The starting design is a nanobody that sits against a largely helical surface of a GTP-binding protein from the Chryseobacterium group, touching it with all three CDR loops and part of its framework. All structures and binding outcomes here are computed rather than measured.

Target: MNIEQLKKQLDEKQLRHKELFDFLYFKQLPQDEYDKFNKENIHLFEEYRKLSEEIRALKLELMTPEEKLEYYRQKELAKEKYKNS

Starting binder: QVQLQESGGGLVQAGGSLRLSCTTSGRTDSIWVLSWFRQAPGEEREFVGAISVSSDITYYADSVKGRFTISRDNAKNTFYLQMNSLKTEDTAVYYCAARVYIPGGSAADQFTYWGQGTQVTVSS

Backbone model:
Amino acid sequence: MNIEQLKKQLDEKQLRHKELFDFLYFKQLPQDEYDKFNKENIHLFEEYRKLSEEIRALKLELMTPEEKLEYYRQKELAKEKYKNS
Amino acid sequence: QVQLQESGGGLVQAGGSLRLSCTTSGRTDSIWVLSWFRQAPGEEREFVGAISVSSDITYYADSVKGRFTISRDNAKNTFYLQMNSLKTEDTAVYYCAARVYIPGGSAADQFTYWGQGTQVTVSS
């Protein structure tokens, strides 16, 4: 993974995240209409939450090289522990 | 069950600054979006800005972008709205609202909680 590819992915996900935010959260609804709206759009809310975590992960990956290397090292150590146990 | 309390409103001259606080209590770890809205007399409540708590992504209405900033202090369970370069059209009651995700539930199992509002008055 190179920095250019990560920035491109981040840009694409941030555009979709804003689109979902504008539809899901920008409008204020009467309190009694939120339950129906949530049920009708459950898959979009799930996509929004997944995108939020993916964006957080990409932002982490764009951090300093030392922090990025430590993150991947911990992931690989976790895989090796599971495989050997 | 989240409780919200706004504070920091007041009277300020145009061009001035104010910082609003939204102090949260209860199940505050379940807040996934914190929004600010405002309502002037005789007008509909309008979106000002929000923070997506898990990613720290912020969004702003075009009318406030570049002038207002949302931040948070997790140690104090408080979200802030920093308002700079205030204009008379920013005069309104400002509300914070929290969208709360119920752990273990689906996206359909979320609630919205509102604070009671704080008045901001910008004089020319």

Numbering runs sequentially along each chain, with no antibody scheme. CDR1 lies against target Tyr25, Phe45, Tyr48 and Arg49, CDR2 covers the area around target His17, Phe21 and Ser52, and CDR3 reaches target Asn38 and Phe45. Framework residues meet target Phe21, Phe26 and Gln28. Every edit is made to the best binder so far, called the incumbent.

## Design 1: position 110

How does Gln110→Trp stack up against the incumbent on binding?

Prediction: Behind it. In CDR3, Gln110 rests against target Asn38 and Phase45 is its other neighbour. Tryptophan keeps both contacts and adds a backbone hydrogen bond to Asn38, so the contacts do not explain the loss. The starting design stays.

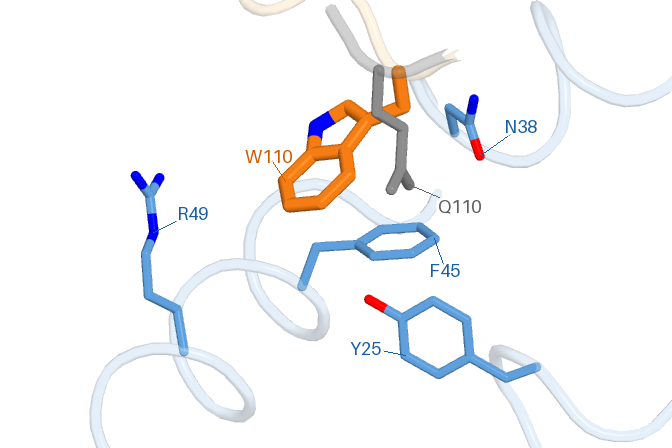
Gln110→Trp near target Tyr25, Asn38, Phe45 and Arg49, overlaid in the new pose, with the old side chain gray, the new orange and target residues blue. Here and below, any dashes link polar atoms that lie close in one sampled model; the text follows the consensus of the predictions, so the two can differ.

## Design 2: positions 59 and 108

Does Tyr59→Trp + Ala108→Ser gain or lose affinity?

Prediction: It loses a great deal. In CDR2, Tyr59 lies against target His17, Lys18 and Phe21, hydrogen bonding to His17 and the Lys18 backbone. Ala108 in CDR3 only grazes target Asn38. The variant cannot be placed reliably. Losing tyrosine's contacts seems the likelier cause, though this pair cannot separate the edits.

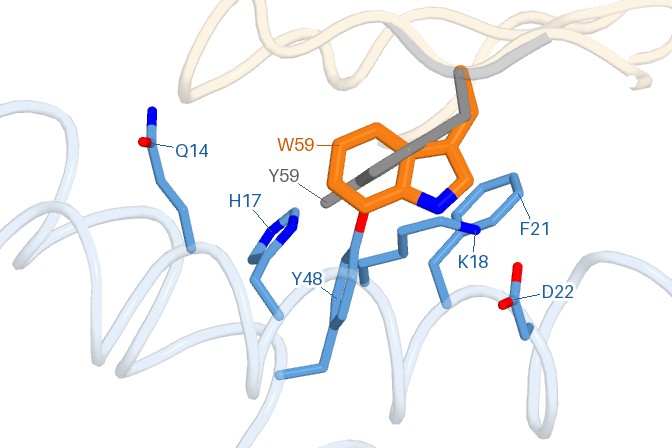
Tyr59→Trp laid onto the earlier pose, near target His17, Lys18 and Phe21.

## Design 3: position 54

Gain, loss or no change from Ser54→Ile?

Prediction: A large gain. Serine at this CDR2 position hardly reaches target Ser52, Glu53 and Arg56, whereas isoleucine settles against all three. Charged side chains have carbon stems, which a hydrophobic branch can plausibly cover. Elsewhere, binder Ser55 gains a hydrogen bond to target His17, and binder Asp29 and Ile57 meet target Tyr82 and Gln14, respectively. This becomes the incumbent.

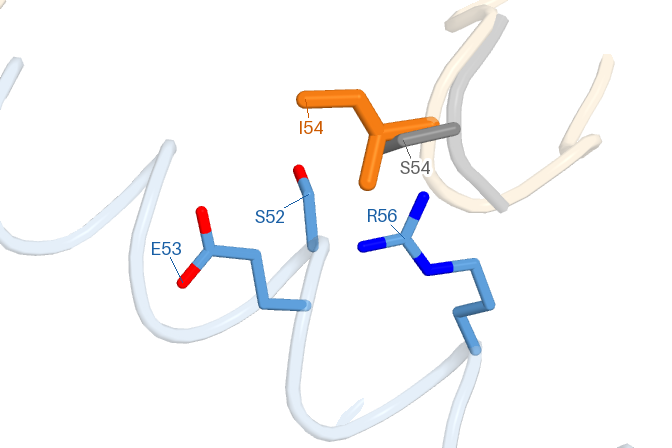
Ser54→Ile beside target Ser52, Glu53 and Arg56, overlaid in the new pose.

## Design 4: position 52

Is the Ser52→Arg variant a stronger binder?

Prediction: No, far weaker. The binder's Ser52, in CDR2, hydrogen bonds to target Tyr48. With arginine, no dependable pose emerges, suggesting that its length, its charge or both are hard to accommodate here.

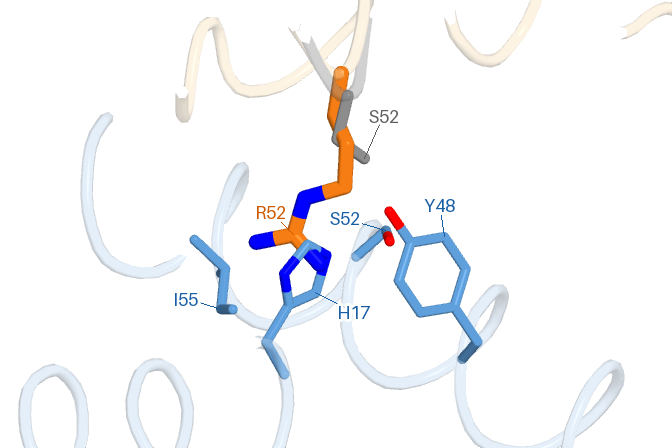
Ser52→Arg laid onto the earlier pose, near target His17, Tyr48, Ser52 and Ile55.

## Design 5: position 55

Does Ser55→Phe damage the interface?

Prediction: Yes, binding likely suffers badly. In CDR2, Ser55 nestles against target Ser52 and Ile55, hydrogen bonds to target His17 and makes a backbone hydrogen bond to target Lys59. The variant has no convincing placement, perhaps because a bulky ring overfills this space.

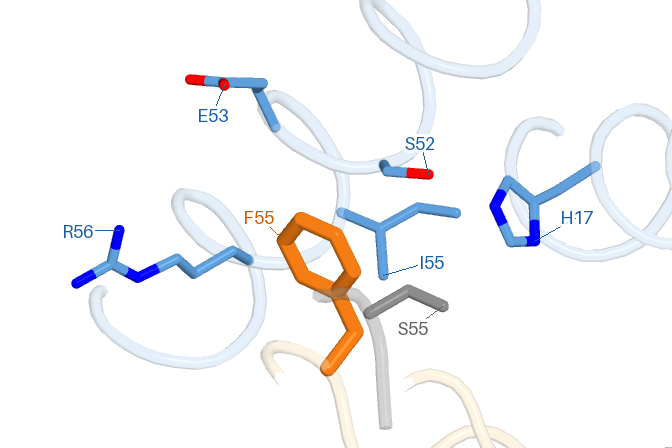
Ser55→Phe among target His17, Ser52, Ile55 and Arg56.

## Design 6: position 101

How does Tyr101→Trp compare with the incumbent?

Prediction: Roughly level. In the incumbent, this CDR3 tyrosine has no consistent partner. Tryptophan reaches target Arg49, but binder Ala108 loses touch with target Phe45. The two changes may offset each other, and tyrosine stays.

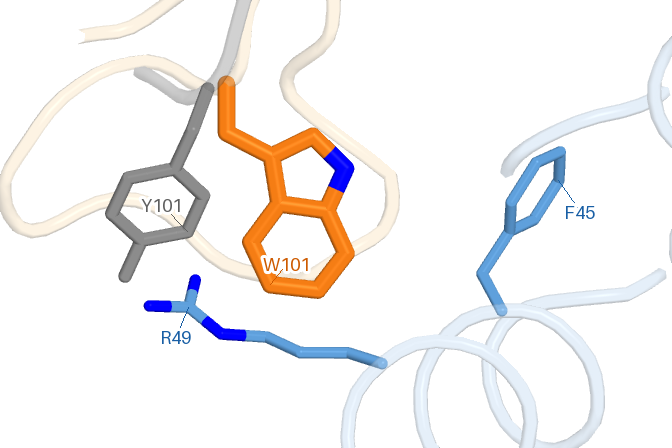
Tyr101→Trp beside target Phe45 and Arg49.

## Design 7: positions 33 and 99

Does affinity rise or fall with Val33→Ala + Arg99→Ala?

Prediction: It falls sharply. Val33 in CDR1 and Arg99 in CDR3 both lean on target Tyr25. Shortening them leaves no reliable pose, possibly because that ring loses its cover. Neither edit can be blamed individually.

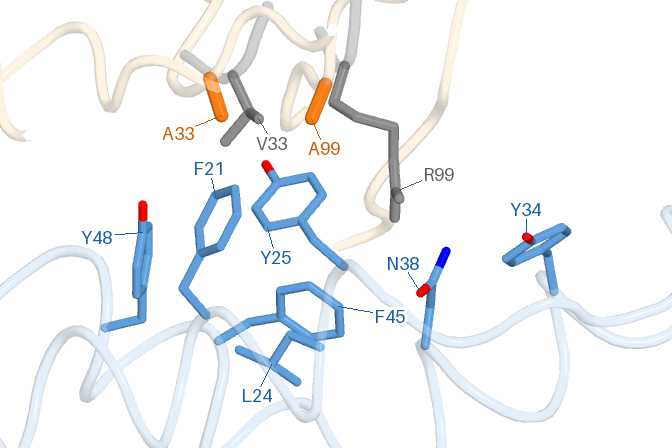
Val33→Ala + Arg99→Ala near target Phe21, Tyr25, Tyr34 and Tyr48.

## Design 8: position 59

Gain, loss or no change from Tyr59→Trp alone?

Prediction: A large loss. Again the binder cannot be placed with confidence, this time with Ala108 intact. Tryptophan is aromatic, but it is larger and lacks the hydroxyl, so it probably cannot reproduce tyrosine's fit and hydrogen bonds at target His17 and Lys18.

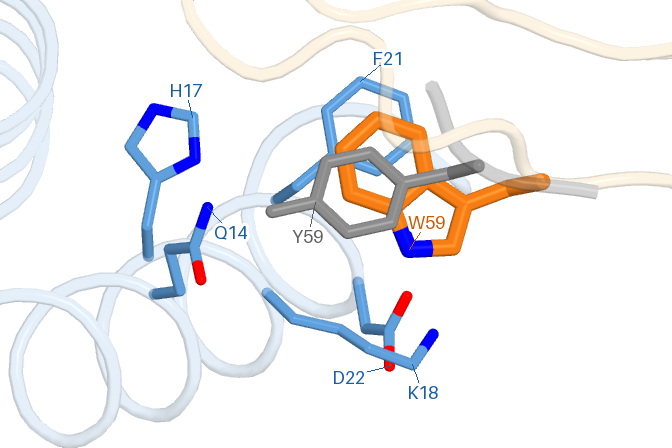
Tyr59→Trp among target His17, Lys18, Phe21 and Asp22.

## Design 9: positions 57 and 110

Does Ile57→Ser + Gln110→Leu make a stronger binder?

Prediction: No, a weaker one. In CDR2, Ile57 spans target Gln14, His17 and Ile55, while serine offers only a hydrogen bond to Gln14. In the incumbent, Gln110 hydrogen bonds to target Tyr25. Leucine gives that up, keeps target Phe45 and gains contact and a backbone hydrogen bond with target Asn38.

Hydrogen bonds from binder Ser55 to target His17 and from binder Tyr59 to target Lys18 also disappear. Either edit could be responsible, and new contacts elsewhere apparently do not compensate.

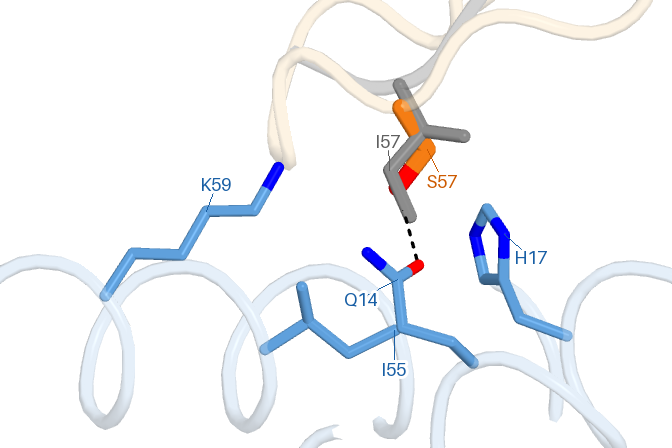
Ile57→Ser near target Gln14, His17, Ile55 and Lys59.

## Design 10: position 59

Would Tyr59→Ser harm the interface?

Prediction: Yes, binding likely suffers greatly. Serine leaves target His17, Lys18 and Phe21, instead hydrogen bonding to target Asp22 and touching Phe26. The pose shifts, separating binder Phe47 from target Phe21 and binder Ile54 from target Glu53. Tyrosine seems to help hold the whole nanobody in register, which a hydroxyl without the ring cannot do.

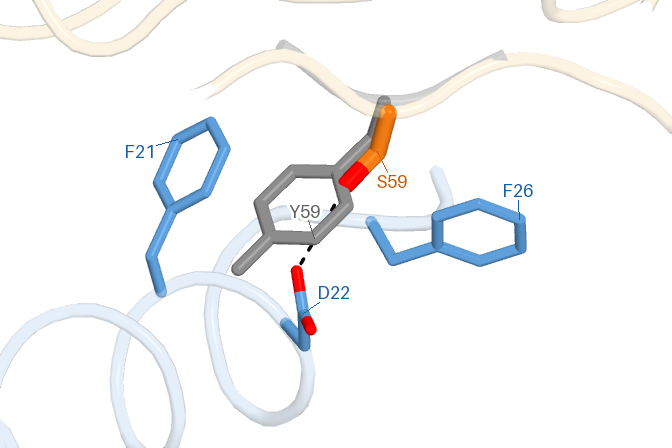
Tyr59→Ser near target Phe21, Asp22 and Phe26, overlaid in the new pose.

## Design 11: position 52

Where does Ser52→Gln stand against the incumbent?

Prediction: About level. Glutamine trades the hydrogen bond to target Tyr48 for packing against that residue and target His17. Binder Trp32 gains contacts, while binder Ser55 loses its bond to His17 and binder Gln110 leaves target Phe45. A longer, neutral polar side chain seems tolerable, but serine is retained.

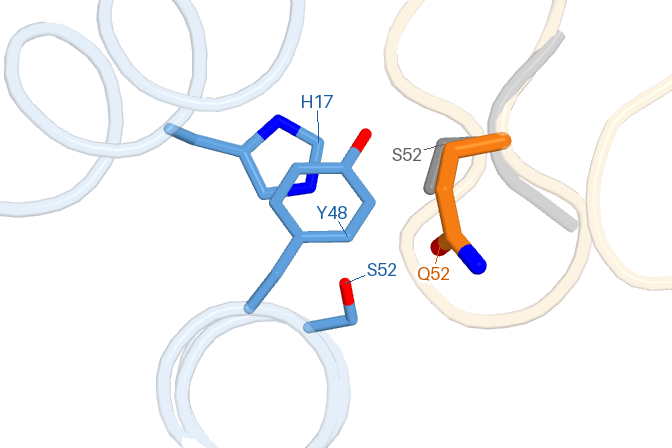
Ser52→Gln beside target His17, Tyr48 and Ser52.

## Design 12: positions 32 and 55

Does Trp32→Phe + Ser55→Ala gain or lose affinity?

Prediction: It gains affinity. In CDR1, Trp32 rests on target Arg49, whereas phenylalanine joins target Tyr25 and Tyr48, plausibly a better setting for a nonpolar ring. Ala55 loses the hydrogen bond to target His17 but preserves serine's packing and its backbone bond to target Lys59.

Binder Asn74 also gains a hydrogen bond to target Gln74, while binder Val33 leaves target Tyr25. Neither edit can take sole credit, and both join Ile54 in the new incumbent.

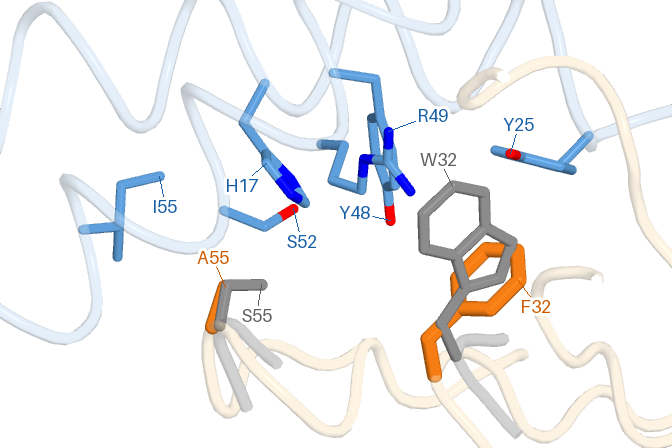
Trp32→Phe + Ser55→Ala with target His17, Tyr25, Tyr48, Arg49, Ser52 and Ile55.

## Design 13: position 52

Gain, loss or no change from Ser52→Leu?

Prediction: Loss. Leucine touches target His17, Phe21 and Tyr48 but cannot make serine's hydrogen bond. Binder Ile57 loses contact with His17, binder Tyr59 loses its hydrogen bond to it, and binder Ala55 leaves target Ser52. Since glutamine is tolerated, branching or lost polarity seems a likelier cause than size alone.

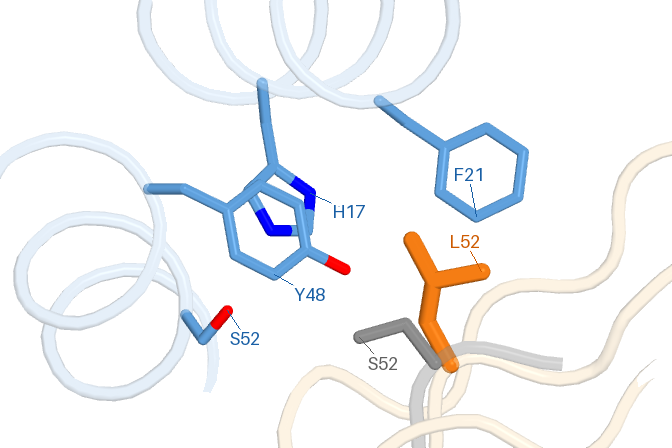
Ser52→Leu among target His17, Phe21, Tyr48 and Ser52.

## Design 14: positions 55 and 106

Is Ala55→Phe + Ser106→Met a stronger binder?

Prediction: No, much weaker. Ala55 fits against target Ser52 and Ile55, while Ser106 in CDR3 merely brushes target Glu46 and Arg49. No trustworthy pose results. Crowding at binder position 55 would match design 5, although methionine may contribute.

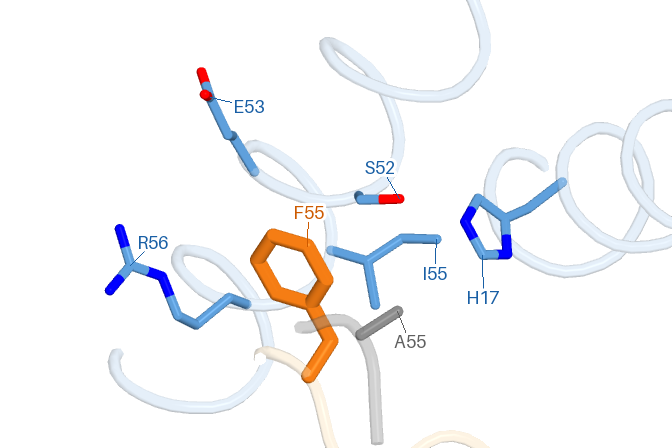
Ala55→Phe among target His17, Ser52, Ile55 and Arg56.

## Design 15: position 29

Does Asp29→Glu damage the interface?

Prediction: No, binding likely holds. Both acidic side chains lie against target Tyr82 from CDR1. With charge and partner unchanged, the extra carbon seems to matter little, and aspartate stays.

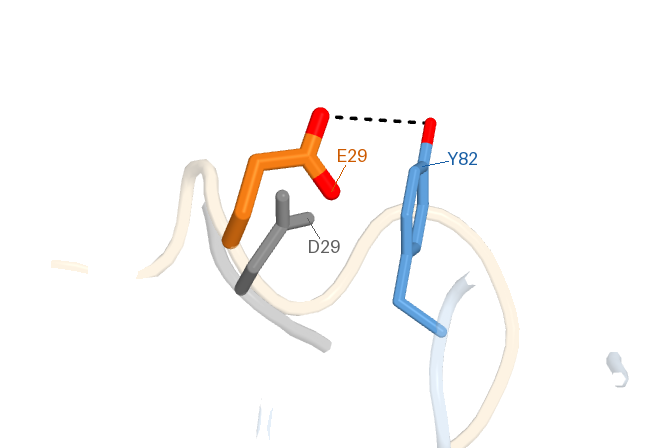
Asp29→Glu beside target Tyr82.

## Design 16: positions 55 and 108

How does Ala55→Asp + Ala108→Val stack up against the incumbent?

Prediction: Far behind it. Aspartate adds hydrogen bonds to target His17 and Ser52, and valine keeps alanine's contacts with target Asn38, Ile42 and Phe45, so the local contacts do not explain the drop. Elsewhere, binder Phe32 leaves target Tyr48, binder Ile57 leaves target Gln14, and binder Asp56 loses its backbone bond to target Lys59. Burying a charge or accommodating valine could cost more than the new bonds return.

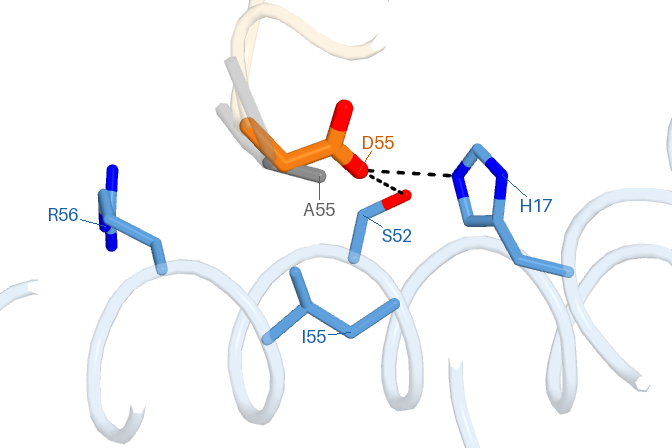
Ala55→Asp near target His17, Ser52, Ile55 and Arg56.

## Design 17: position 106

Does Ser106→Tyr raise or lower affinity?

Prediction: Neither; affinity is conserved. Like serine, tyrosine only skims target Arg49, suggesting that its ring stays largely in solvent. Binder Ala55 gains contact with target His17, and binder Asn74 loses its bond to target Gln74. Serine stays.

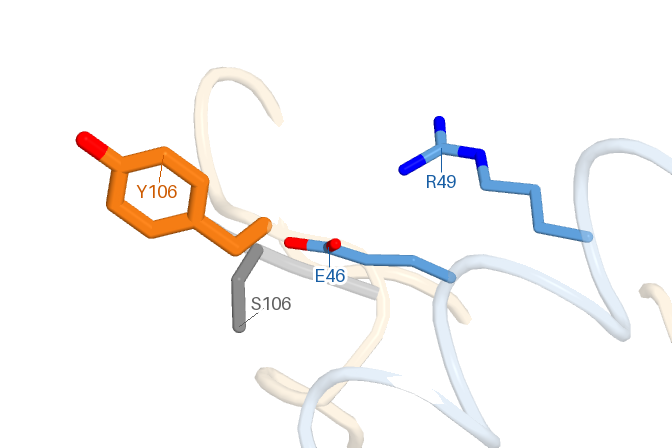
Ser106→Tyr near target Glu46 and Arg49.

## Design 18: positions 59 and 106

Gain, loss or no change from Tyr59→Phe + Ser106→Ile?

Prediction: Loss. Phenylalanine preserves the packing against target His17, Lys18 and Phe21 but forfeits tyrosine's hydrogen bonds. Isoleucine reaches target Ile42. Binder Ser52 picks up a bond to His17, while binder Asn74 loses its bond to target Gln74. The missing hydroxyl is the likelier cause, though the edits are not separated.

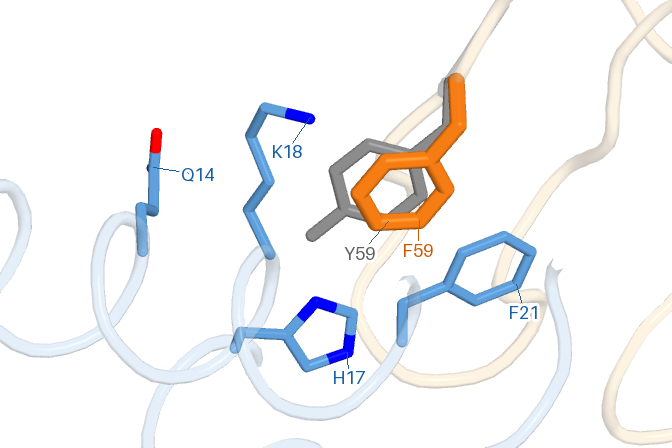
Tyr59→Phe beside target Gln14, His17, Lys18 and Phe21.

## What this target wants

The best overall is design 12, which carries Trp32→Phe + Ser54→Ile + Ser55→Ala and is predicted to bind far better than the start.

Final binder: QVQLQESGGGLVQAGGSLRLSCTTSGRTDSIFVLSWFRQAPGEEREFVGAISVIADITYYADSVKGRFTISRDNAKNTFYLQMNSLKTEDTAVYYCAARVYIPGGSAADQFTYWGQGTQVTVSS

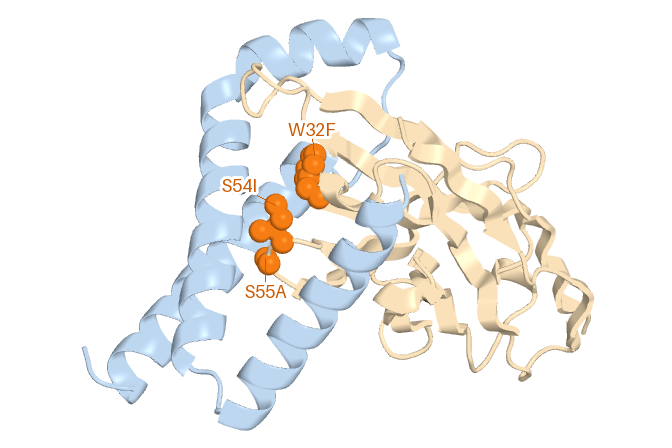
The final complex, with the target pale blue, the binder pale orange and side chains that differ from the start as orange spheres.

The predictions favor a closely fitted CDR2. Binder position 59 wants tyrosine, whose ring and hydroxyl together suit target His17, Lys18 and Phe21. Position 54 benefits from isoleucine lying across target Ser52, Glu53 and Arg56. Position 55 does best small and neutral, and position 52 neutral and polar, as serine or glutamine.

Paired edits lend less direct support to binder Ile57 beside target His17, and to binder Phe32, Val33 and Arg99 around the aromatic patch of target Phe21, Tyr25 and Tyr48. Glutamine remains the preferred residue at binder position 110, where it hydrogen bonds to target Tyr25. Binder positions 29, 101 and 106 accept the single edits tried, without predicted gain.

In the binder, the predictions argue against replacing Tyr59, placing arginine or leucine at 52, phenylalanine or possibly aspartate at 55, or tryptophan at 110, and against trimming Val33 and Arg99 together. They favor added contact where it leaves the neighbouring packing and hydrogen bonds largely intact.